How do you get a helix to hold on to a surface made mostly of loops? This site, on an FHA domain-containing protein from Alphaproteobacteria, mixes oily side chains with charges of both signs and exposed backbone, and beside it runs a proline-rich tail with few hydrogen bond donors to offer. A binder has to cover the nonpolar patches without stranding the polar groups between them.

Here is the target: MTLRLTVLTSPVPQPRPELRLEGGRAVLGREPGCDWQIDDPEMFVSRRHCIVEATAEGWTVTDTSSGGLFIDAAAEPLGPGRSAALCDGMRLRLGDVTLGVAVEAVAGGGTAAPPPPRPCASPLLPPPPPPPPPPP

And here is our starting minibinder, with two helices and 64 residues: GGFSEEELRRMFIRMRRIFYRMEYRLYRMYRRSPGNRREIWRMYIRLRRMMRRLYRLMARFIPL

The two are predicted to dock like this:
Amino acid sequence: MTLRLTVLTSPVPQPRPELRLEGGRAVLGREPGCDWQIDDPEMFVSRRHCIVEATAEGWTVTDTSSGGLFIDAAAEPLGPGRSAALCDGMRLRLGDVTLGVAVEAVAGGGTAAPPPPRPCASPLLPPPPPPPPPPP
Amino acid sequence: GGFSEEELRRMFIRMRRIFYRMEYRLYRMYRRSPGNRREIWRMYIRLRRMMRRLYRLMARFIPL
Repeated sequence: MTLRLTVLTSPVPQPRPELRLEGGRAVLGREPGCDWQIDDPEMFVSRRHCIVEATAEGWTVTDTSSGGLFIDAAAEPLGPGRSAALCDGMRLRLGDVTLGVAVEAVAGGGTAAPPPPRPCASPLLPPPPPPPPPPP
Repeated sequence: GGFSEEELRRMFIRMRRIFYRMEYRLYRMYRRSPGNRREIWRMYIRLRRMMRRLYRLMARFIPL
């Protein structure tokens, strides 16, 4: 079972735009010791923001942030110490960085067509992006 | 004396929730009111500045 996390949007370039895991766990955060370091000079991404982890039933994410981990369109963060199942097609927001979630049931060698959206999507509105600069 | 790390962290989370809700309301106003986009954008930037100041202040007392 393969987890792939991809940077969809970010206020600064990310040297590593993707994380792939076949199992185990990874810590995501601003701190250099994280398994996936996410750059954020504004410090909205916590030093250790969240932990993704394989379980017998799939992949989970645990919110370890001070500022909040937001899933899909949730108006509230997941909450400190709380966990949620990762579904294919989910979006995670850490500060101003948005990650796309892909979960594959079988480790394949090739690229498969993207599956249809899964029904576990949140009913809440998406977190707001920053607005564009003002018009001239 | 003073506040413990846990108490400061809980206060930070509450304050951040308030800022996030205000940010979301401004985003909706921005989308709904094209004639006021410049003013709403300025309020949004000011809100983001206040949030950055909160993060930097709290970072002096708790690891973020």

All the structures and effects on binding I describe come from computation, with no experimental measurement behind them.

At the start, the binder's first helix runs past the target's S66, G67, F70 and E76, while the second covers the target's M43 and F44. Aromatic side chains from both helices lie along the tail. Each design adds a few substitutions to the running best, which for now is this starting sequence.

If we make F12I/Y24W/M51I, the binder is predicted to bind worse. Binder F12 had rested against the target's S66 and binder M51 against its F44, while position 24 had no lasting contact. The variant cannot be placed reliably, so we can't tell which substitution is responsible, and we keep the starting sequence.

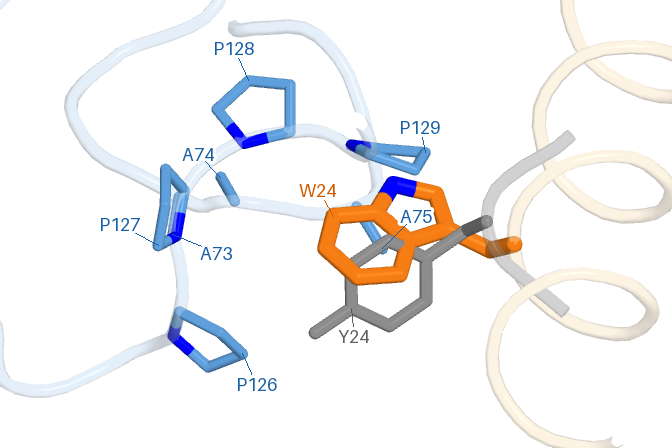
Y24W near target A73 to A75 and P126 to P129, with the old side chain in gray, the new one in orange and target residues in blue. These views use one predicted model apiece and draw its polar contacts as dashes; the text counts only contacts that most of the models share.

With R10E/I13R, predicted binding goes up. Binder position 10 stays out of contact. I13 had leaned on the target's P80, and the arginine only grazes P80 and S66, so these contacts hardly explain the gain. Elsewhere, binder Y24 picks up the target's P126, while binder Y27 loses P128. This becomes the running best.

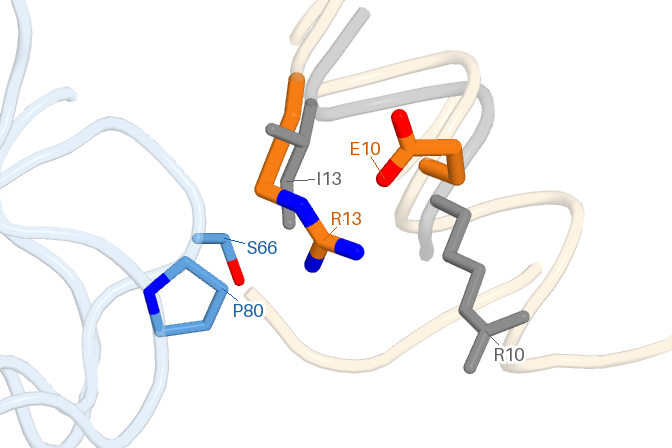
I13R and R10E, with target S66 and P80.

Relative to the running best, R16M/Y44L/L64P greatly weakens the modelled association. Binder R16 had hydrogen bonded to the backbone of target G67, Y44 had brushed target P129, and L64 had made backbone hydrogen bonds to target S46 and R47. Methionine lacks arginine's donors and proline has no backbone NH, so either might matter, but there is no trustworthy structure to check.

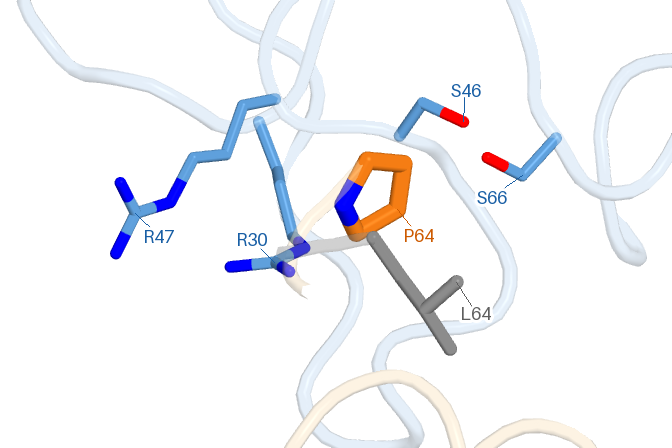
L64P, with target R30, S46, R47 and S66.

R9T/M51Y/A59D is expected to lower affinity sharply. Binder R9 had hydrogen bonded to the target's S66, despite lying near the positive R47, and threonine is much shorter. The other substitutions put a bulky ring where M51 met target F44 and a charge where A59 skimmed target M43. Those are possible causes only, since the binder finds no dependable position.

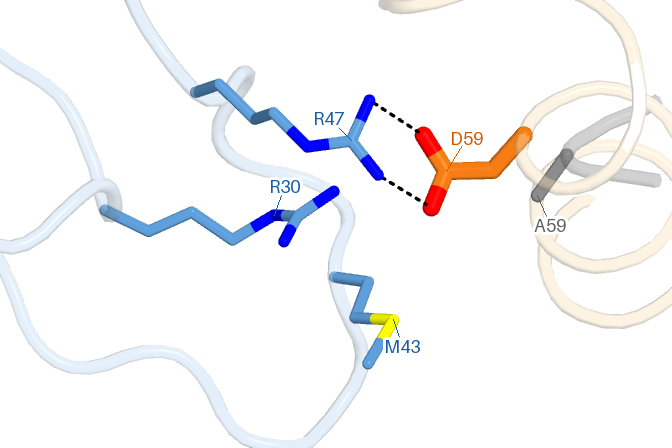
A59D, with target R30, M43 and R47.

Now take M51I/A59L/L64Q, which is predicted to bind far less strongly than the running best. The substitutions fall beside the target's F44, M43 and R47, and again the complex is uncertain. Both designs containing M51I have lost ground. A branched side chain may fit poorly there, though we never see it tested alone.

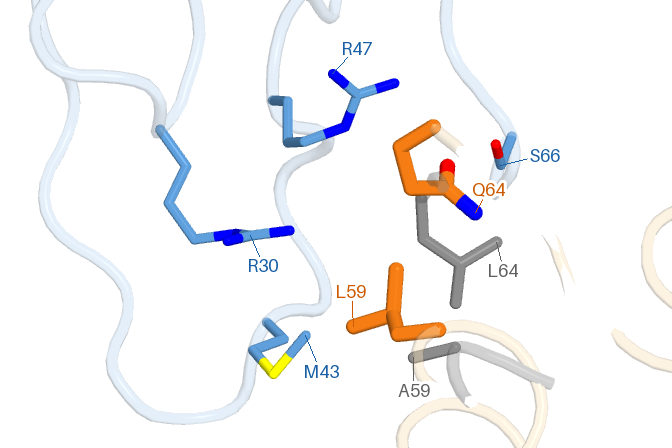
L64Q and A59L, with the variant overlaid on the earlier design's pose beside target R30, M43, R47 and S66.

Make Y20H/I45R, and the binder should bind better, according to the prediction. Histidine keeps the tyrosine's contact with the target's F70 and adds A75, which binder Y24 now touches too. Binder position 45 stays clear of the target. The smaller ring may let the helix settle against this loop, although I45R could contribute indirectly. We carry both forward.

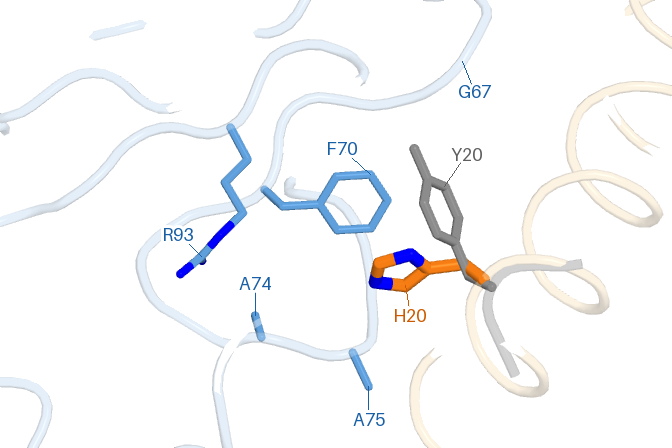
Y20H, with target G67, F70, A74, A75 and R93.

What happens with E23K/Y27W is that computed binding falls steeply. Binder E23 had no consistent partner, while Y27 lay against the target's P129 and P130. Tryptophan might be too large there, or the charge reversal might be unfavorable on an already very positive binder. Without a reliable complex, we can't choose between them.

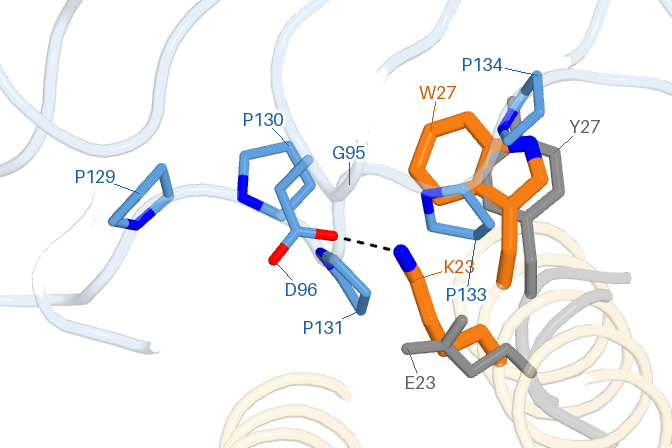
Y27W and E23K, with target G95, D96 and tail prolines including P129 to P131.

Against the same running best, E23F/Y24V weakens the predicted association a great deal. By now binder Y24 hydrogen bonds to the backbone of target A73 and A74, and also touches A75, P128 and P129. Valine has neither its hydroxyl nor its reach. But the variant's placement is uncertain, and this design also removes binder E23, so the blame stays open.

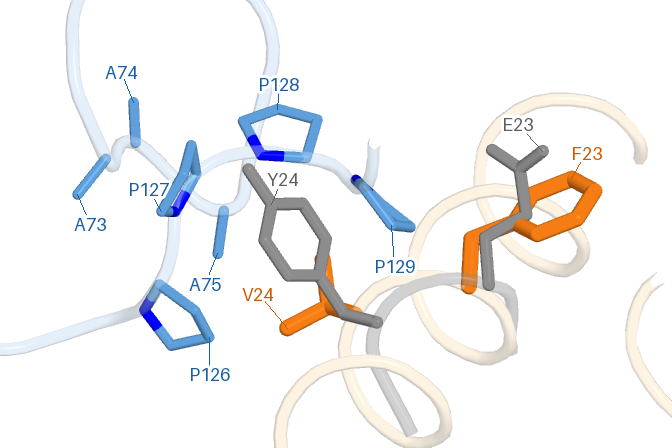
Y24V and E23F, with target A73 to A75 and P126 to P129.

F12Y/Y55V/L64I is expected to raise affinity substantially. Binder Y12 still rests on the target's S66, and the smaller V55 still covers its M43 and F44. I64 keeps the backbone hydrogen bond with target R47, though it no longer leans on S66. Meanwhile binder R13 settles onto S66, and binder R16 gives up its hydrogen bond to G67 and comes against F44. Perhaps less bulk at 55 lets the helices reseat, but no substitution is isolated. All three enter the running best.

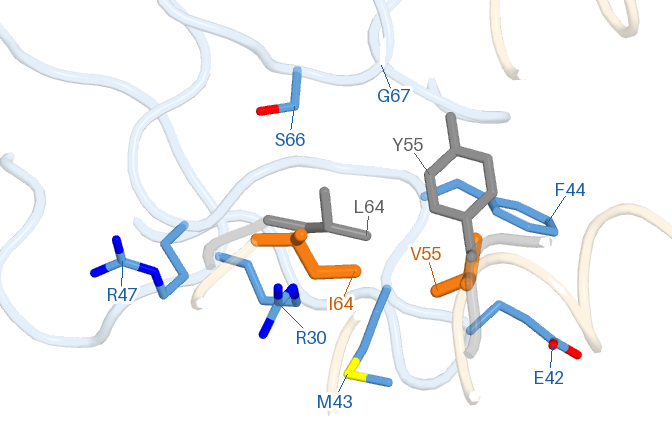
L64I and Y55V, with target residues including M43, F44, R47 and S66.

For R16N/R48E/M51F, the prediction is much weaker binding than the running best. All three original side chains touched the target's F44, with R16 also hydrogen bonding to its backbone and R48 forming a salt bridge to target D96. Glutamate would face that aspartate with a like charge, a plausible penalty, although no convincing complex emerges.

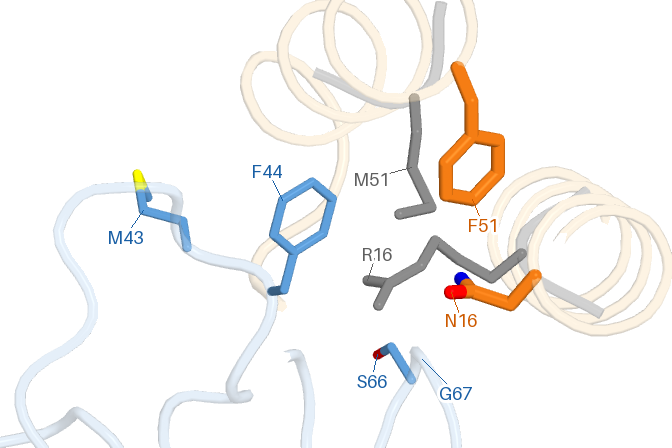
R16N and M51F, with target M43, F44, S66 and G67.

If we instead make R48I/R52M/I64L, the binder is predicted to bind far worse, and its placement becomes unclear. I64L simply restores the original residue at the end that meets target R47. The other two remove arginines from around the target's F44. Hydrophobic replacements could still cover that ring, but they offer no charge to the target's D96 and E42.

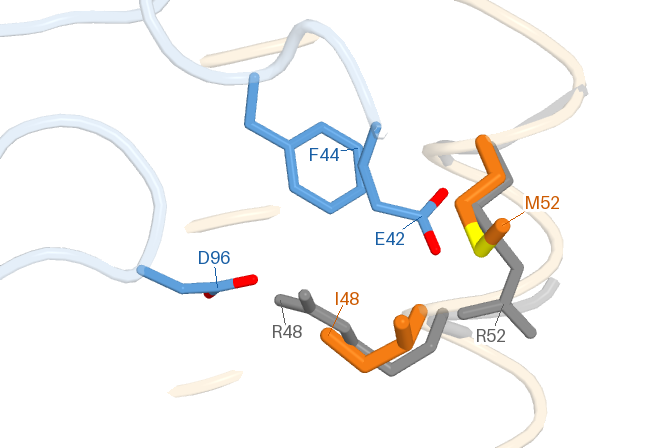
R52M and R48I, with the variant overlaid on the earlier design's pose beside target E42, F44 and D96.

With Y12L/R13Y/I64S, predicted binding drops a long way. Binder Y12 and R13 had both touched the target's S66, with R13 extending to P80, and I64 had held the backbone of target R47. Serine could in principle keep a backbone bond, so side chain fit may be the trouble, but the structure is too uncertain to say.

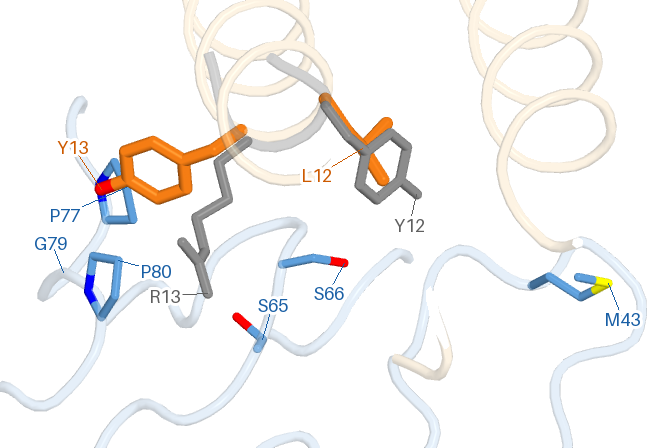
R13Y and Y12L, with target residues including S65, S66 and P80.

Compared with the running best, E6A/R13L/I18M weakens the modelled association. Binder positions 6 and 18 have no regular contact before or after. Leucine at 13 keeps the target's P80 but loses S66. Since the earlier design that replaced isoleucine with arginine gained, I infer that a long, polar side chain suits this spot, though neither design tests it alone.

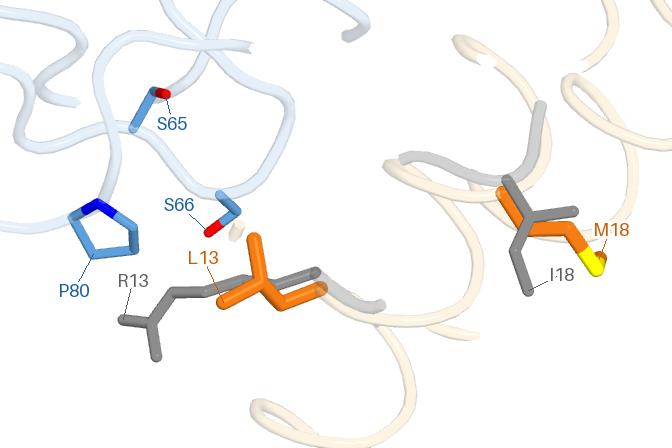
R13L and I18M, with target S65, S66 and P80.

H20V/Y24L/W41F is expected to lower affinity. Binder V20 still touches the target's F70 but cannot make the histidine's hydrogen bond to the backbone of G67. L24 keeps target A75 and P129, and F41 meets the same prolines as tryptophan, P132 to P135, with a smaller ring. Binder R52 also slips off target F44. The lost hydrogen bond and the reduced aromatic surface are both reasonable suspects.

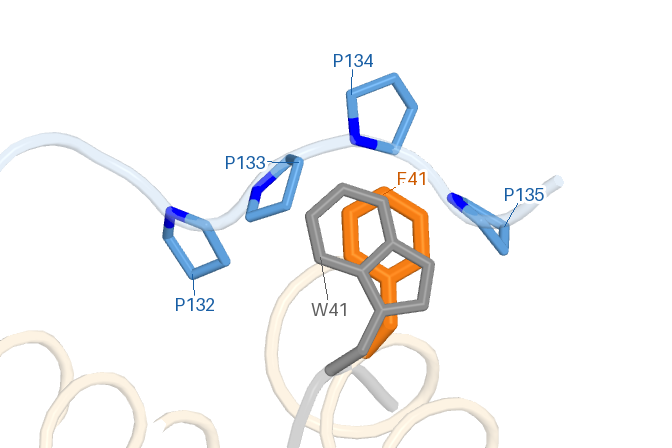
W41F, with target P132 to P135.

Next is R21N/Y27V/R48D, a variant computed to bind much less strongly than the running best. Binder N21 loses the salt bridge to the target's E76, although binder R17 picks one up. V27 keeps target P129 but loses P130. D48 lets go of both target F44 and D96. Every design that has taken the positive charge from position 48 has fared badly, which suggests that the pairing with D96 matters.

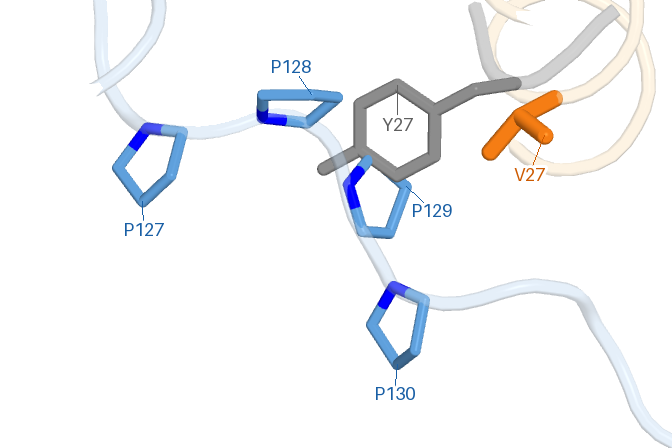
Y27V, with target P127 to P130.

If Y24L/Y27M/R48K is made, the binder is predicted to bind better. Binder K48 keeps the salt bridge to the target's D96, even though it leaves F44 and sits near the positive R93. L24 touches target A75 but no longer P129, and the flexible M27 lies along P129 and P131. Binder H20 gains contact with A75 and a hydrogen bond to the A74 backbone, and binder R17 pairs with target E76. So Y24L appears in both a loss and a gain, and its partners evidently matter. This is our new running best.

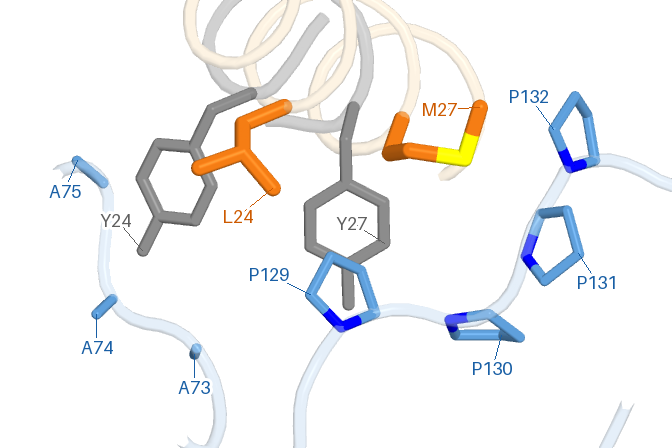
Y27M and Y24L, with target A73 to A75 and P129 to P132.

What happens to predicted binding with M50R/M51Q is that it stays about where it was. Binder position 50 remains out of contact. Glutamine meets the target's F44 just as methionine did, and binder K48 now touches that ring too. Position 51 seems to accept a polar side chain of methionine's slender shape. With no gain, we keep the running best.

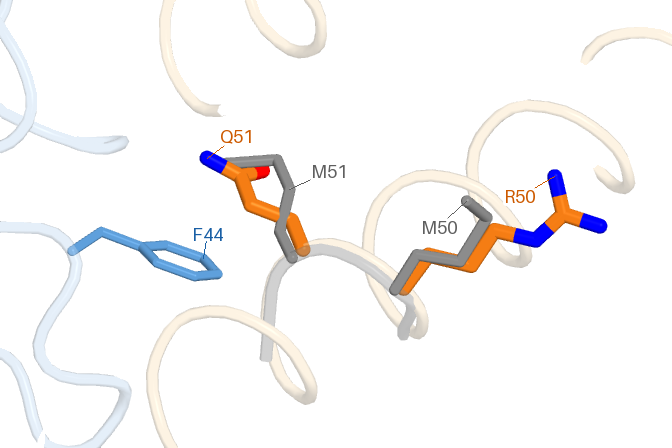
M51Q and M50R, with target F44.

Relative to the running best, R16Y/M51Q/P63D leaves the modelled association essentially unchanged. Binder Y16 loses the hydrogen bond to the backbone of target F44, but still touches F44 and G67 and adds F70. Q51 stays on F44, and D63, like the proline, lies against target R47. Binder R56 gains a salt bridge with target E42, while binder R13 and I64 lose touch with S66. The gains and losses may cancel, and we adopt none of these substitutions.

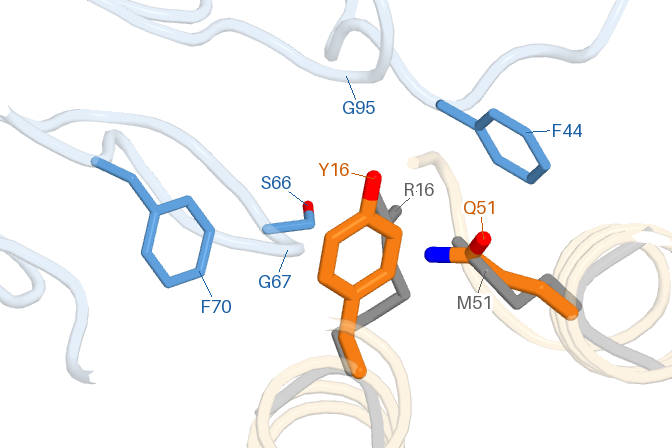
R16Y and M51Q, with target F44, S66, G67, F70 and G95.

Y12H/R16M/R31Q is expected to lower affinity. Binder H12 still meets the target's S66, and Q31 still meets its P129. M16 touches target F44 and G67 but loses the backbone hydrogen bond, without reaching F70 as tyrosine did, which may explain part of the loss. Binder H20 also trades its hydrogen bond to target A74 for one to R93. The running best stands.

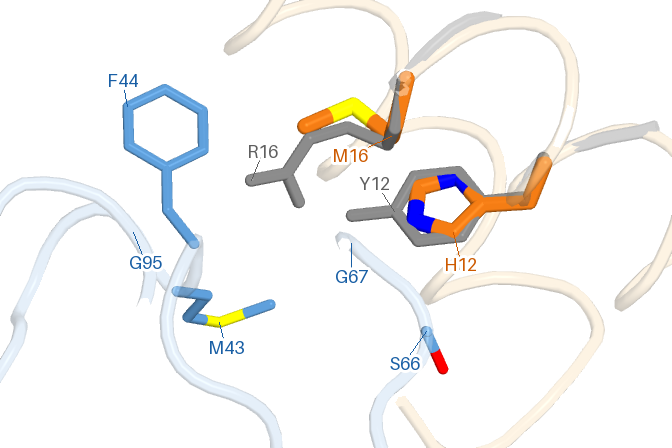
R16M and Y12H, with target M43, F44, S66, G67 and G95.

The best design overall therefore carries R10E/F12Y/I13R/Y20H/Y24L/Y27M/I45R/R48K/Y55V/L64I. It is predicted to bind far better than the start, with a confidently modelled interface.

Its sequence is: GGFSEEELREMYRRMRRIFHRMELRLMRMYRRSPGNRREIWRMYRRLKRMMRRLVRLMARFIPI

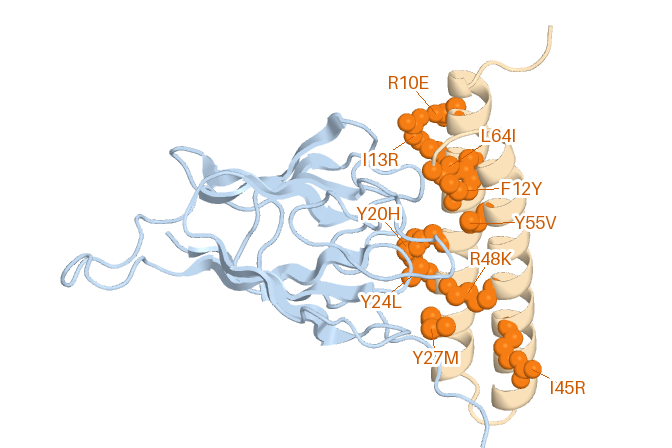
The whole final complex, with the target in pale blue, the binder in pale orange and the side chains that differ from the start as orange spheres.

So what does this target want? Bearing in mind that the substitutions always came in groups, the predictions favor a binder that surrounds the target's F44. That means arginine or tyrosine at 16, a slender methionine or glutamine at 51, and a compact valine at 55. Around that patch they favor positive side chains facing the target's acids: binder K48 for D96, R52 for E42, and R17 and R21 for E76. Binder E23 supplies the reverse pairing, with target R93.

Along the loops, the predictions favor binder R9, Y12 and R13 around the target's S66, and a histidine at 20 that can both touch F70 and hydrogen bond to nearby backbone. Binder L24 covers target A75, and I64 holds the backbone at S46 and R47. For the proline tail, they favor a flexible methionine at 27 and aromatic faces at binder Y30, W41 and Y44.

What they disfavor is losing the positive charge at binder position 48, putting a branched or aromatic side chain at 51, replacing E23, or giving up hydrogen bonds at 16 and 20 with nothing in return. Whether these preferences hold in a real complex remains to be measured.